# A minibinder against the helical face of HPr

The starting design was an 80-residue minibinder that laid its β-sheet, a loop and a helix against the helices of HPr, a bacterial phosphocarrier protein.

Target sequence: MKTQRLILQCEGGLHLRVAAKAVREAQGRRATLHVDCEGCPRANACSILELLKLGAARGTPLELTADGPDEEEALRALTEVFTGGGGI

Starting design: GKDEVDVLVIFYKDGKLYEAVYEVNIKTGEVKDLVTNPDDKFSEEEIKDFYIENPDKYIHFFKKDISDEEILEIVKKEGF

Here is the predicted structure of the unmutated complex.
């Protein structure tokens, strides 16, 4: 199991397009993926509705948790989604 | 772009609930399936409550499988 902390950098926050991209990345993985933020129920990254219910704005600290054979690759891929595709 | 709209659709297929996001080009009418997943975590009531809390998102509940034509019709009905 691995955890990654990040700051959500997507313009407009965790809106529908971002959630769709996150779910698409999570679907292709063997690891289970979860997203946490303060004051929110933990979200399964395979669920669009759970991700949207986080209601995270740009600048919100997120904690990603991956558990499975490909957990490192899964975390990396999901991190890129939330940091705006490379988020320099 | 500004010509594309994302639509969240909740529908039933073979007795299972699915959540899907489509990208609809409002100029061409092209419908692109971005993601479709089984969703057995939320009741219909919870999904409707989510829509009330997130009014800038399109959530449509269908009791059957949905076609590209029906998705395009949703976009036209909602106005953009």
């Amino acid at each position: 199991m691995k955890t990654q902390r990040l700051i959500l950098q997507c313009e407009g926050g965790l809106h529908l397009r971002v959630a769709a991209k996150a779910v698409r990345e999570a679907q292709g993985r063997r690891a289970t993926l979860h997203v946490d933020c303060e004051g929110c129920p933990r979200a399964n990254a395979c669920s669009i509705l759970e991700l949207l219910k986080l209601g995270a704005a740009r600048g919100t600290p997120l904690e990603l948790t991956a558990d499975g054979p490909d957990e490192e690759e899964a975390l990396r891929a999901l991190t890129e989604v939330f940091t705006g595709g490379g988020g320099i | 772009g500004k010509d594309e709209v994302d639509v969240l659709v909740i529908f039933y297929k073979d007795g299972k609930l699915y959540e899907a996001v489509y990208e609809v080009n409002i100029k061409t009418g092209e419908v692109k399936d971005l993601v479709t997943n089984p969703d057995d975590k939320f009741s219909e009531e919870e999904i409707k409550d989510f829509y009330i809390e997130n009014p800038d998102k399109y959530i449509h509940f269908f009791k059957k499988d949905i076609s590209d034509e029906e998705i395009l019709e949703i976009v036209k009905k909602e106005g953009f």

All structures and binding changes described here were predicted by computation, not observed in experiments.

The binder's L8, V21 and V35 covered a nonpolar patch formed by target L16, A20, V23 and I48, while its F42, I47 and F50 gathered around target L49. Binder D6 and E23 formed salt bridges with target R17, and binder E19 hydrogen-bonded to the backbone of target I48.

Each design was made by editing the incumbent, the best binder up to that point.

## The sheet and its surroundings

The first design carried V21I/N37V. Binder V21 had rested on target L16, A20 and I48, and N37 had hydrogen-bonded to target Q27 and the C46 backbone. With both edits applied, predicted binding was enhanced, and this design became the incumbent. I21 kept the same partners, while V37 lay against target V23, Q27 and I48. Binder E19 also gained contact with target L49, and V35 with target R24. Added nonpolar packing probably outweighed the lost hydrogen bonds, though neither edit was tested alone.

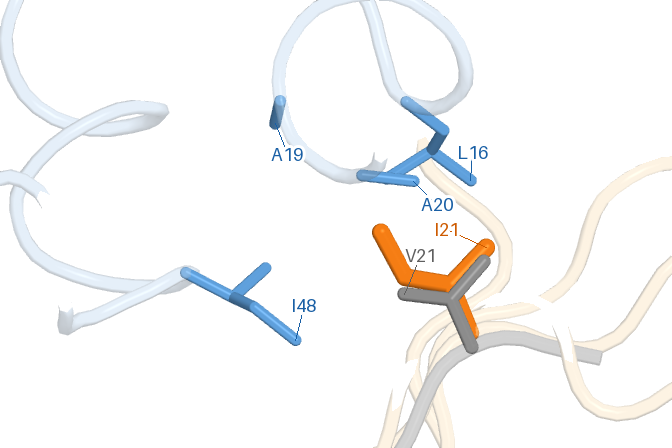
V21I, with the old side chain in gray, the new one in orange, and target L16, A19, A20 and I48 in blue. The close-ups each come from a single predicted structure, whose polar contacts are dashed; the text goes by what most predictions agree on, which may be fewer bonds.

Y22K/I52K changed residues in the binder's second strand and first helix, neither in lasting contact with HPr. According to the model, the pair likely enhanced binding, and it was carried forward. The lysines made no lasting contact either, so the contacts did not explain the gain.

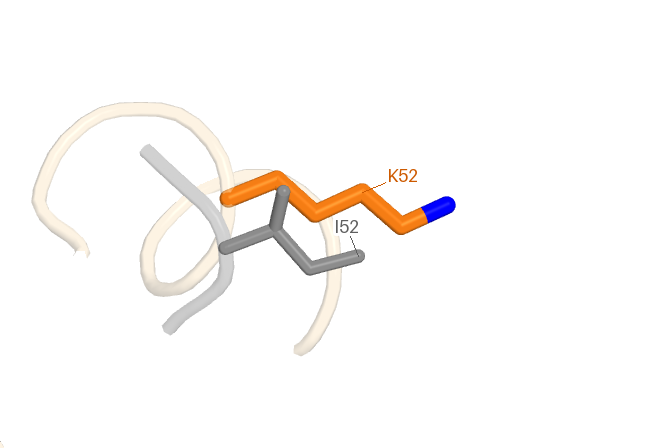
I52K, with no target residue near enough to be drawn.

D6K/E19N replaced two acidic residues. D6 had touched target L16 and paired with R17, while E19 had lain against target I48 and L49 and hydrogen-bonded to their backbone. Computed binding deteriorated sharply versus the incumbent. The binder could not be placed reliably, leaving its new contacts unknown. Lysine might repel target R17, and the shorter, neutral asparagine might miss the backbone, but the two effects could not be separated.

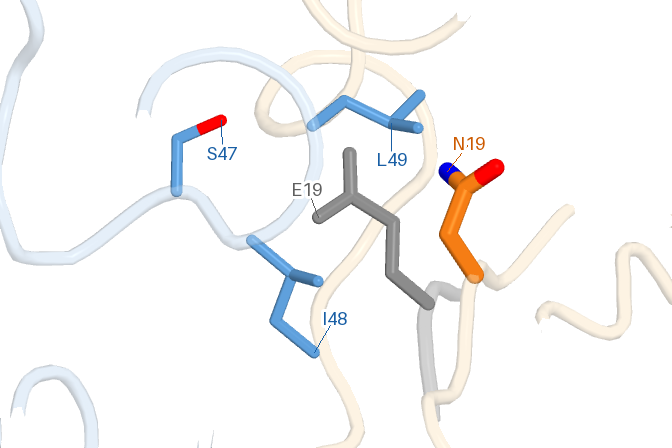
E19N, laid onto the earlier design's pose beside target S47, I48 and L49.

Next came V7M/I21V/V35M/K41Q. V7 had grazed target L16, I21 had covered target L16, A19, A20 and I48, V35 had met target A20, V23 and R24, and K41 had paired with target E50. Once these edits were made, the modelled interaction was severely undermined. M7 still grazed target L16, V21 lost target A19, M35 traded target R24 for I48, and Q41 formed no salt bridge. Binder V37 also lost target I48, suggesting that methionine crowded its neighbour, although any of the edits could have contributed.

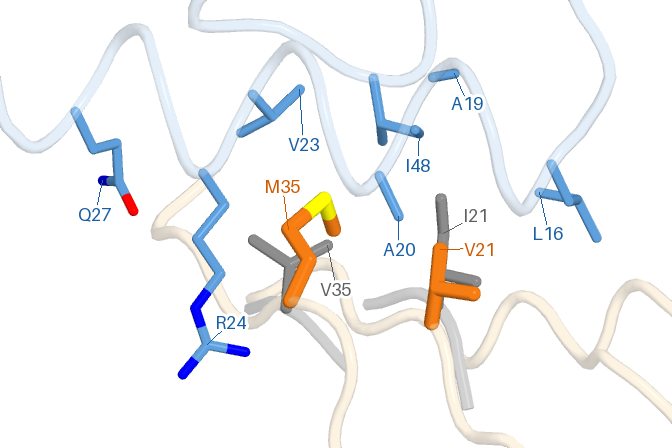
V35M and I21V with target L16, A19, A20, V23, R24, Q27 and I48.

L8W/L34A enlarged one leucine and shortened another. L8 had only brushed target L16, I48, L49 and L52, whereas L34 had leaned on target R17 and A20 and made a backbone hydrogen bond to R24. Relative to the incumbent, the pair gave a poorer predicted binder. W8 pressed more closely on the same residues, and A34 retained only the hydrogen bond. Either the packing lost at 34 mattered more, or tryptophan was too bulky for its site.

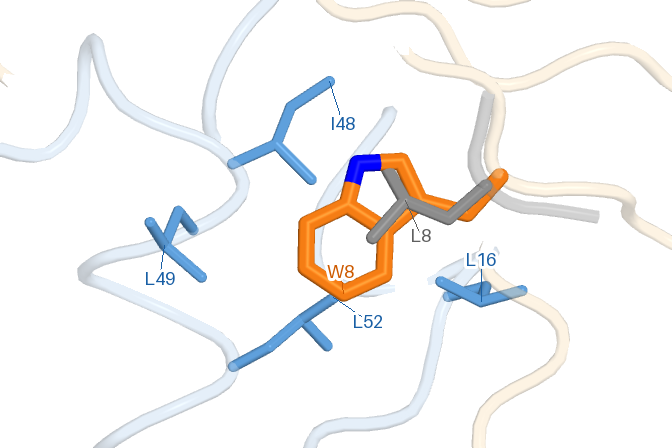
L8W among target L16, I48, L49 and L52.

## The third strand and the adjoining loop

In V37S/I74L, the valine had contacted target Q27 and I48, while the isoleucine, in the binder's second helix, had no regular partner on HPr. With these edits applied, binding was expected to be maintained, and the incumbent stayed. S37 kept only target I48, but binder K41 settled against target E50 and binder I47 against target L49, perhaps compensating.

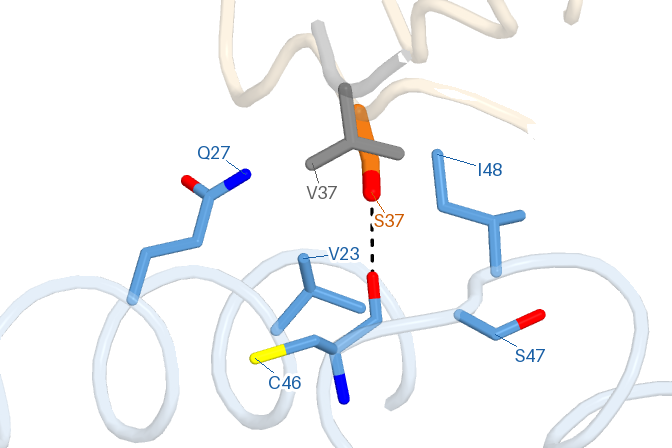
V37S near target V23, Q27, C46, S47 and I48.

V35S/K41R altered the valine lying on target A20, V23 and R24 and the lysine paired with target E50. By the model's account, the edits likely diminished binding. S35 reached only target A20, and R41 skimmed target N44, C46, S47 and E50 without a salt bridge. The cost could have come from a hydroxyl on a nonpolar patch, the lost charge pair, or both.

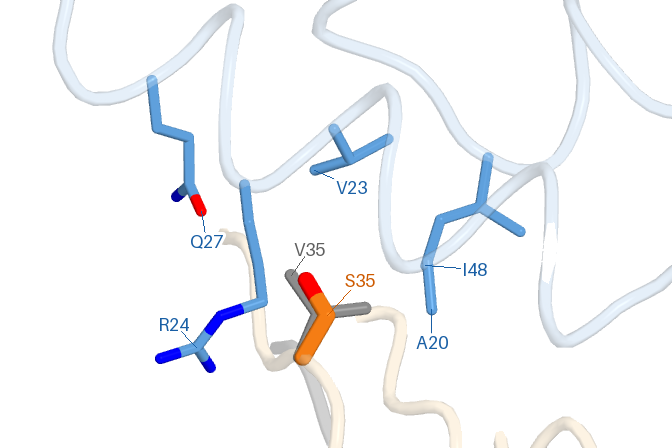
V35S facing target A20, V23, R24, Q27 and I48.

V35A alone trimmed that same valine on target A20, V23 and R24. Predicted binding held steady versus the incumbent, and the edit was not adopted. Like serine, alanine reached only target A20. The valine's wider contacts therefore seemed dispensable, which pointed to serine's polarity or to K41R as the previous design's problem.

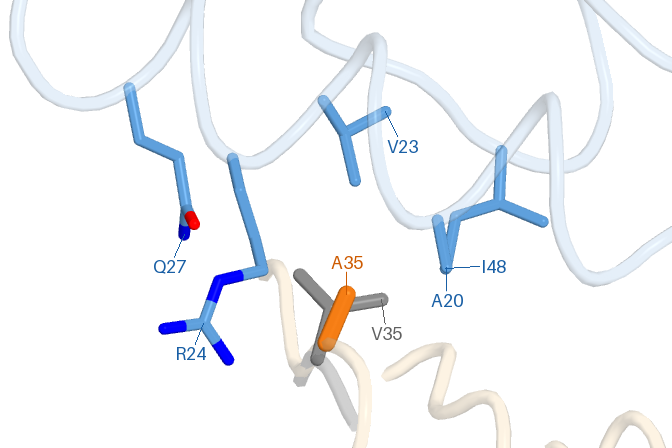
V35A facing target A20, V23, R24, Q27 and I48.

D39N neutralized a loop residue that had only glancing contact with target L49. Once it was made, the computed interaction was strengthened, and this design became the incumbent. N39 touched target L49 just as lightly, so the contacts offered no explanation. Removing a negative charge in the region of target E50 may have helped.

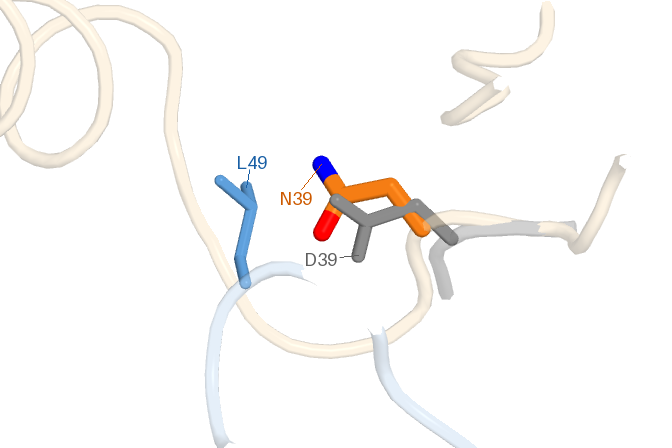
D39N beside target L49.

## The charged rim and the central patch

D6S/K41I edited two salt-bridging residues: D6, which paired with target R17 and touched L16, and K41, which lay along target E50. Compared with the incumbent, the result was predicted to be a poorer binder. S6 still touched target L16 and I41 still touched target E50, but both salt bridges were gone. At least one of those charge pairs was probably useful.

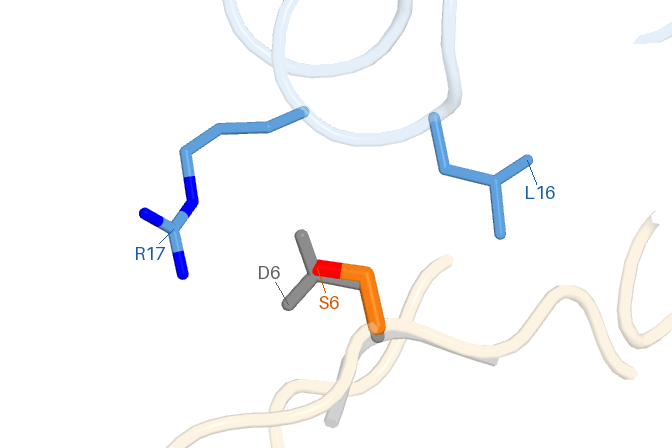
D6S beside target L16 and R17.

F50D replaced an aromatic ring in the binder's first helix that had rested on target L49, L52 and K53. With this edit applied, modelled binding was maintained, and the incumbent kept F50. D50 formed a salt bridge with target K53, while binder I47 picked up target L49. At this position, a charge pair and a neighbour's packing apparently made up for the ring.

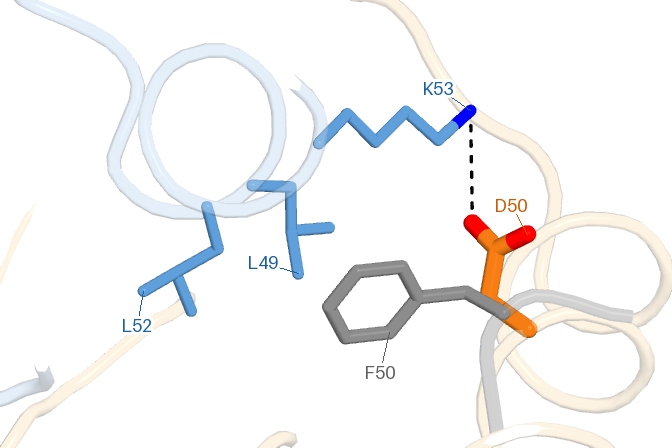
F50D with target L49, L52 and K53.

In D33N/V35A/Y51L/E53Q, only V35 had consistently touched the target, at A20, V23, R24 and I48. The model indicated that the set likely enhanced binding, and it became the incumbent. A35 kept only target A20, binder V37 gained target V23, and the other edited residues remained without lasting contacts. Since V35A had been neutral earlier, the gain may have involved the other edits, perhaps through reduced negative charge, but none was isolated.

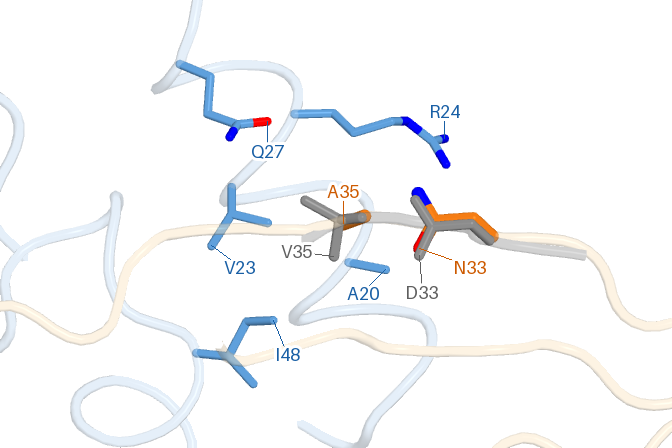
V35A and D33N with target A20, V23, R24, Q27 and I48.

D6P/I21L changed the aspartate on target L16 and R17 and the isoleucine spanning target L16, A19, A20 and I48. Predicted binding fell far below the incumbent's. P6 touched both old partners without a salt bridge, and L21 kept only target A20 and I48. Despite some new contacts elsewhere, binder E23 lost its bridge to target R17, L8 lost target L16, and E19 lost its packing against target I48. Proline, which lacks a backbone NH, may have distorted the strand, and leucine's different branching may have added to the shift.

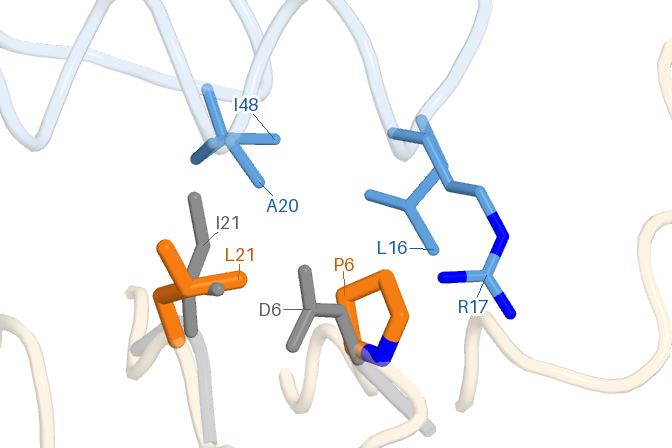
I21L and D6P with target L16, R17, A20 and I48, the old binder laid onto the new pose.

## The strands across target R17, A20 and L49

I10L/I21V/L34I/F62Y combined conservative edits. I10 had met target L49, I21 had spanned target L16, A19, A20 and I48, and L34 had contacted target R17, A20 and R24; F62 had no stable partner. With these made, the predicted interaction was preserved, and the incumbent stood. L10 loosened from target L49, V21 lost target A19, and L8 lost target I48. I34 kept its packing but not the hydrogen bond to target R24. New packing by binder D6 on target R17, and by Y58 on target L16 and L52, may have balanced these losses.

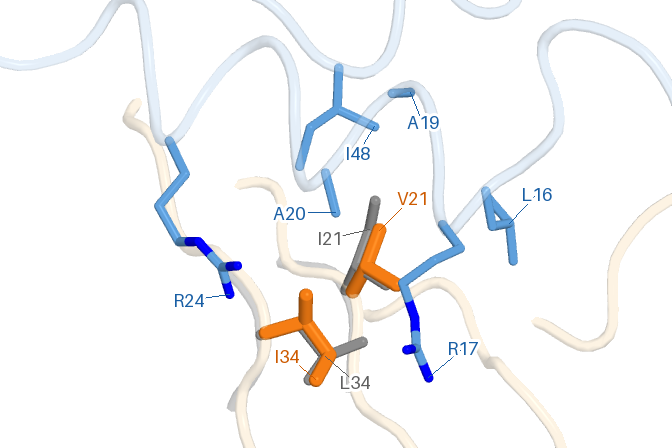
I21V and L34I with target L16, R17, A19, A20, R24 and I48.

V7S/E19K replaced the valine grazing target L16 and the glutamate bonded to the backbone of target I48 and L49. Relative to the incumbent, it made a far poorer binder in the prediction. No dependable placement emerged, as in the other design that removed E19. Backbone NH groups at the start of a helix welcome a carboxylate, and lysine cannot accept their hydrogen bonds. This implicated E19, although it was never edited alone.

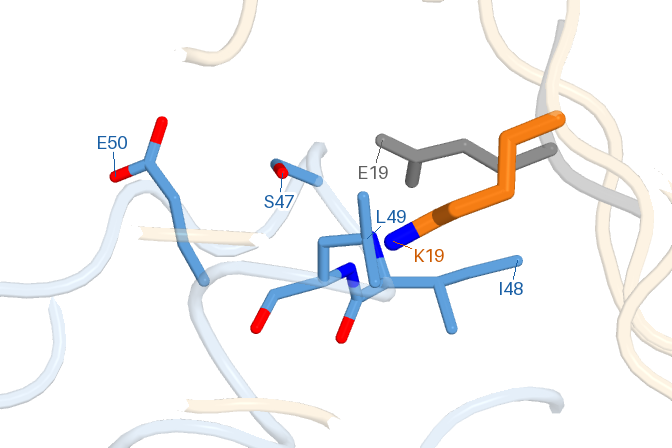
E19K, laid onto the earlier design's pose beside target S47, I48, L49 and E50.

L34E put a charge where leucine had lain on target R17 and A20, its backbone bonded to R24. With this edit applied, computed binding was reduced. E34 kept the hydrogen bond and added a salt bridge to target R24, but lost the packing. Nonpolar coverage here seemed worth more than another charge pair.

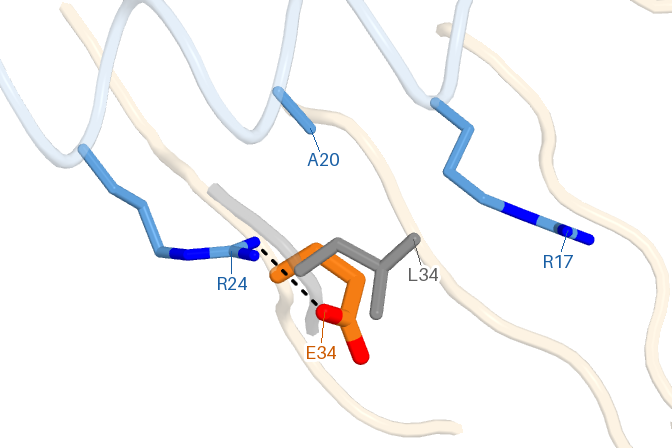
L34E beside target R17, A20 and R24.

Before L34V/A35L/F42Y/Y58I, L34 had covered target R17 and A20, A35 had touched target A20, F42 had met target L49, E50 and K53, and Y58 had brushed target L16. From what the model said, these edits likely diminished binding greatly. V34 retained only its backbone bond to target R24, L35 shifted to target V23 and I48, Y42 kept only target E50, and I58 remained marginal. Binder T36 lost its backbone bond to target Q27, and E19 and I21 each lost some packing. As with methionine, bulk at 35 may have displaced the sheet, though the other edits could share the blame.

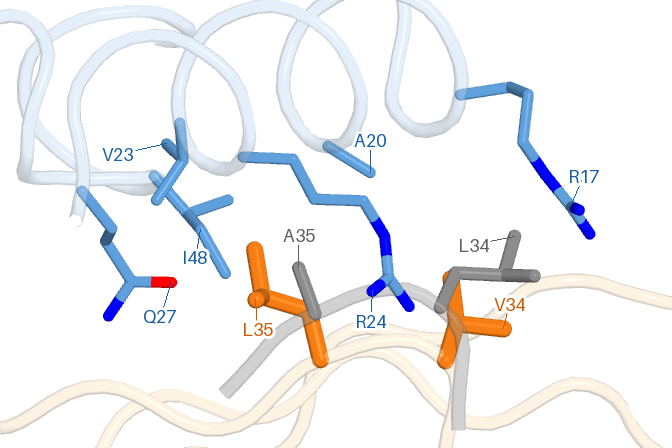
A35L and L34V with target R17, A20, V23, R24, Q27 and I48.

D6E/I10Y lengthened the acid on target L16 and R17 and enlarged the residue on target L49. Expected binding held level with the incumbent, which was retained. E6 kept the salt bridge and lay against both partners, while Y10 only skimmed target L49. Binder E19 lost its packing on target L49, and L34 its packing on target R17. Charge seemed to matter more than length at position 6, since every design that removed it had fared worse.

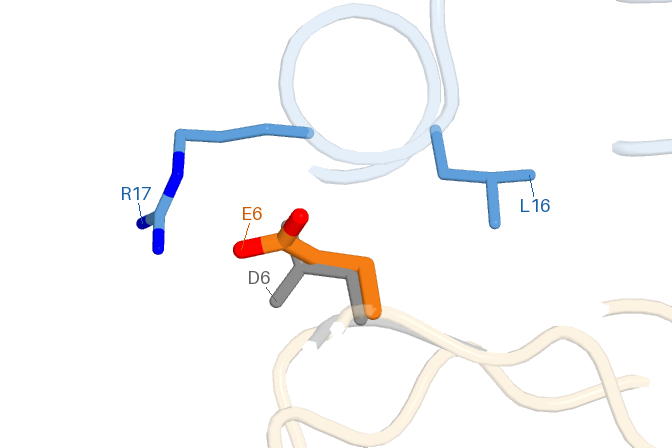
D6E beside target L16 and R17.

## The whole interface

The best design was the incumbent established by D33N/V35A/Y51L/E53Q, which also carried V21I/N37V, Y22K/I52K and D39N. It was predicted to bind far better than the start, with a confidently modelled interface.

Final design: GKDEVDVLVIFYKDGKLYEAIKEVNIKTGEVKNLATVPNDKFSEEEIKDFLKQNPDKYIHFFKKDISDEEILEIVKKEGF

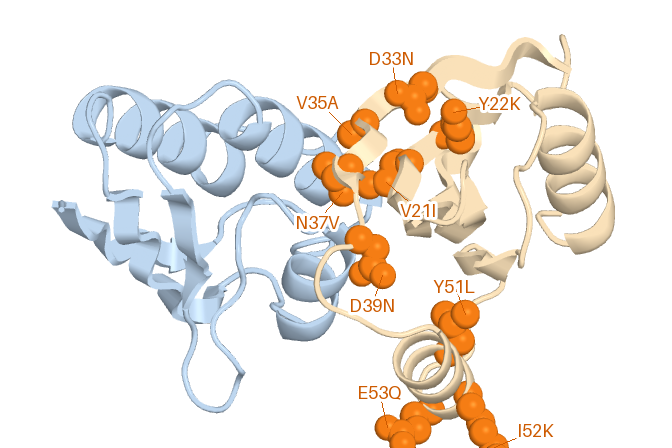
The final complex, with the target pale blue, the binder pale orange, and side chains that differ from the start as orange spheres.

The predictions favored a nonpolar sheet face flanked by charged anchors, though much of the evidence came from combined edits. The apparent anchors were glutamate at binder position 19 for the backbone of target I48 and L49, acids at 6 and 23 for target R17, and lysine at 41 for target E50.

Between them, the favored binders had isoleucine or valine at 21, leucine or isoleucine at 34, and alanine or valine at 35, all meeting target A20. Binder L8, V37 and F42 completed the packing, while positions 10, 37 and 50 tolerated some change. The predictions argued against removing the acid at 6 or 19, giving up the packing at 34, or placing a bulky or polar side chain at 35.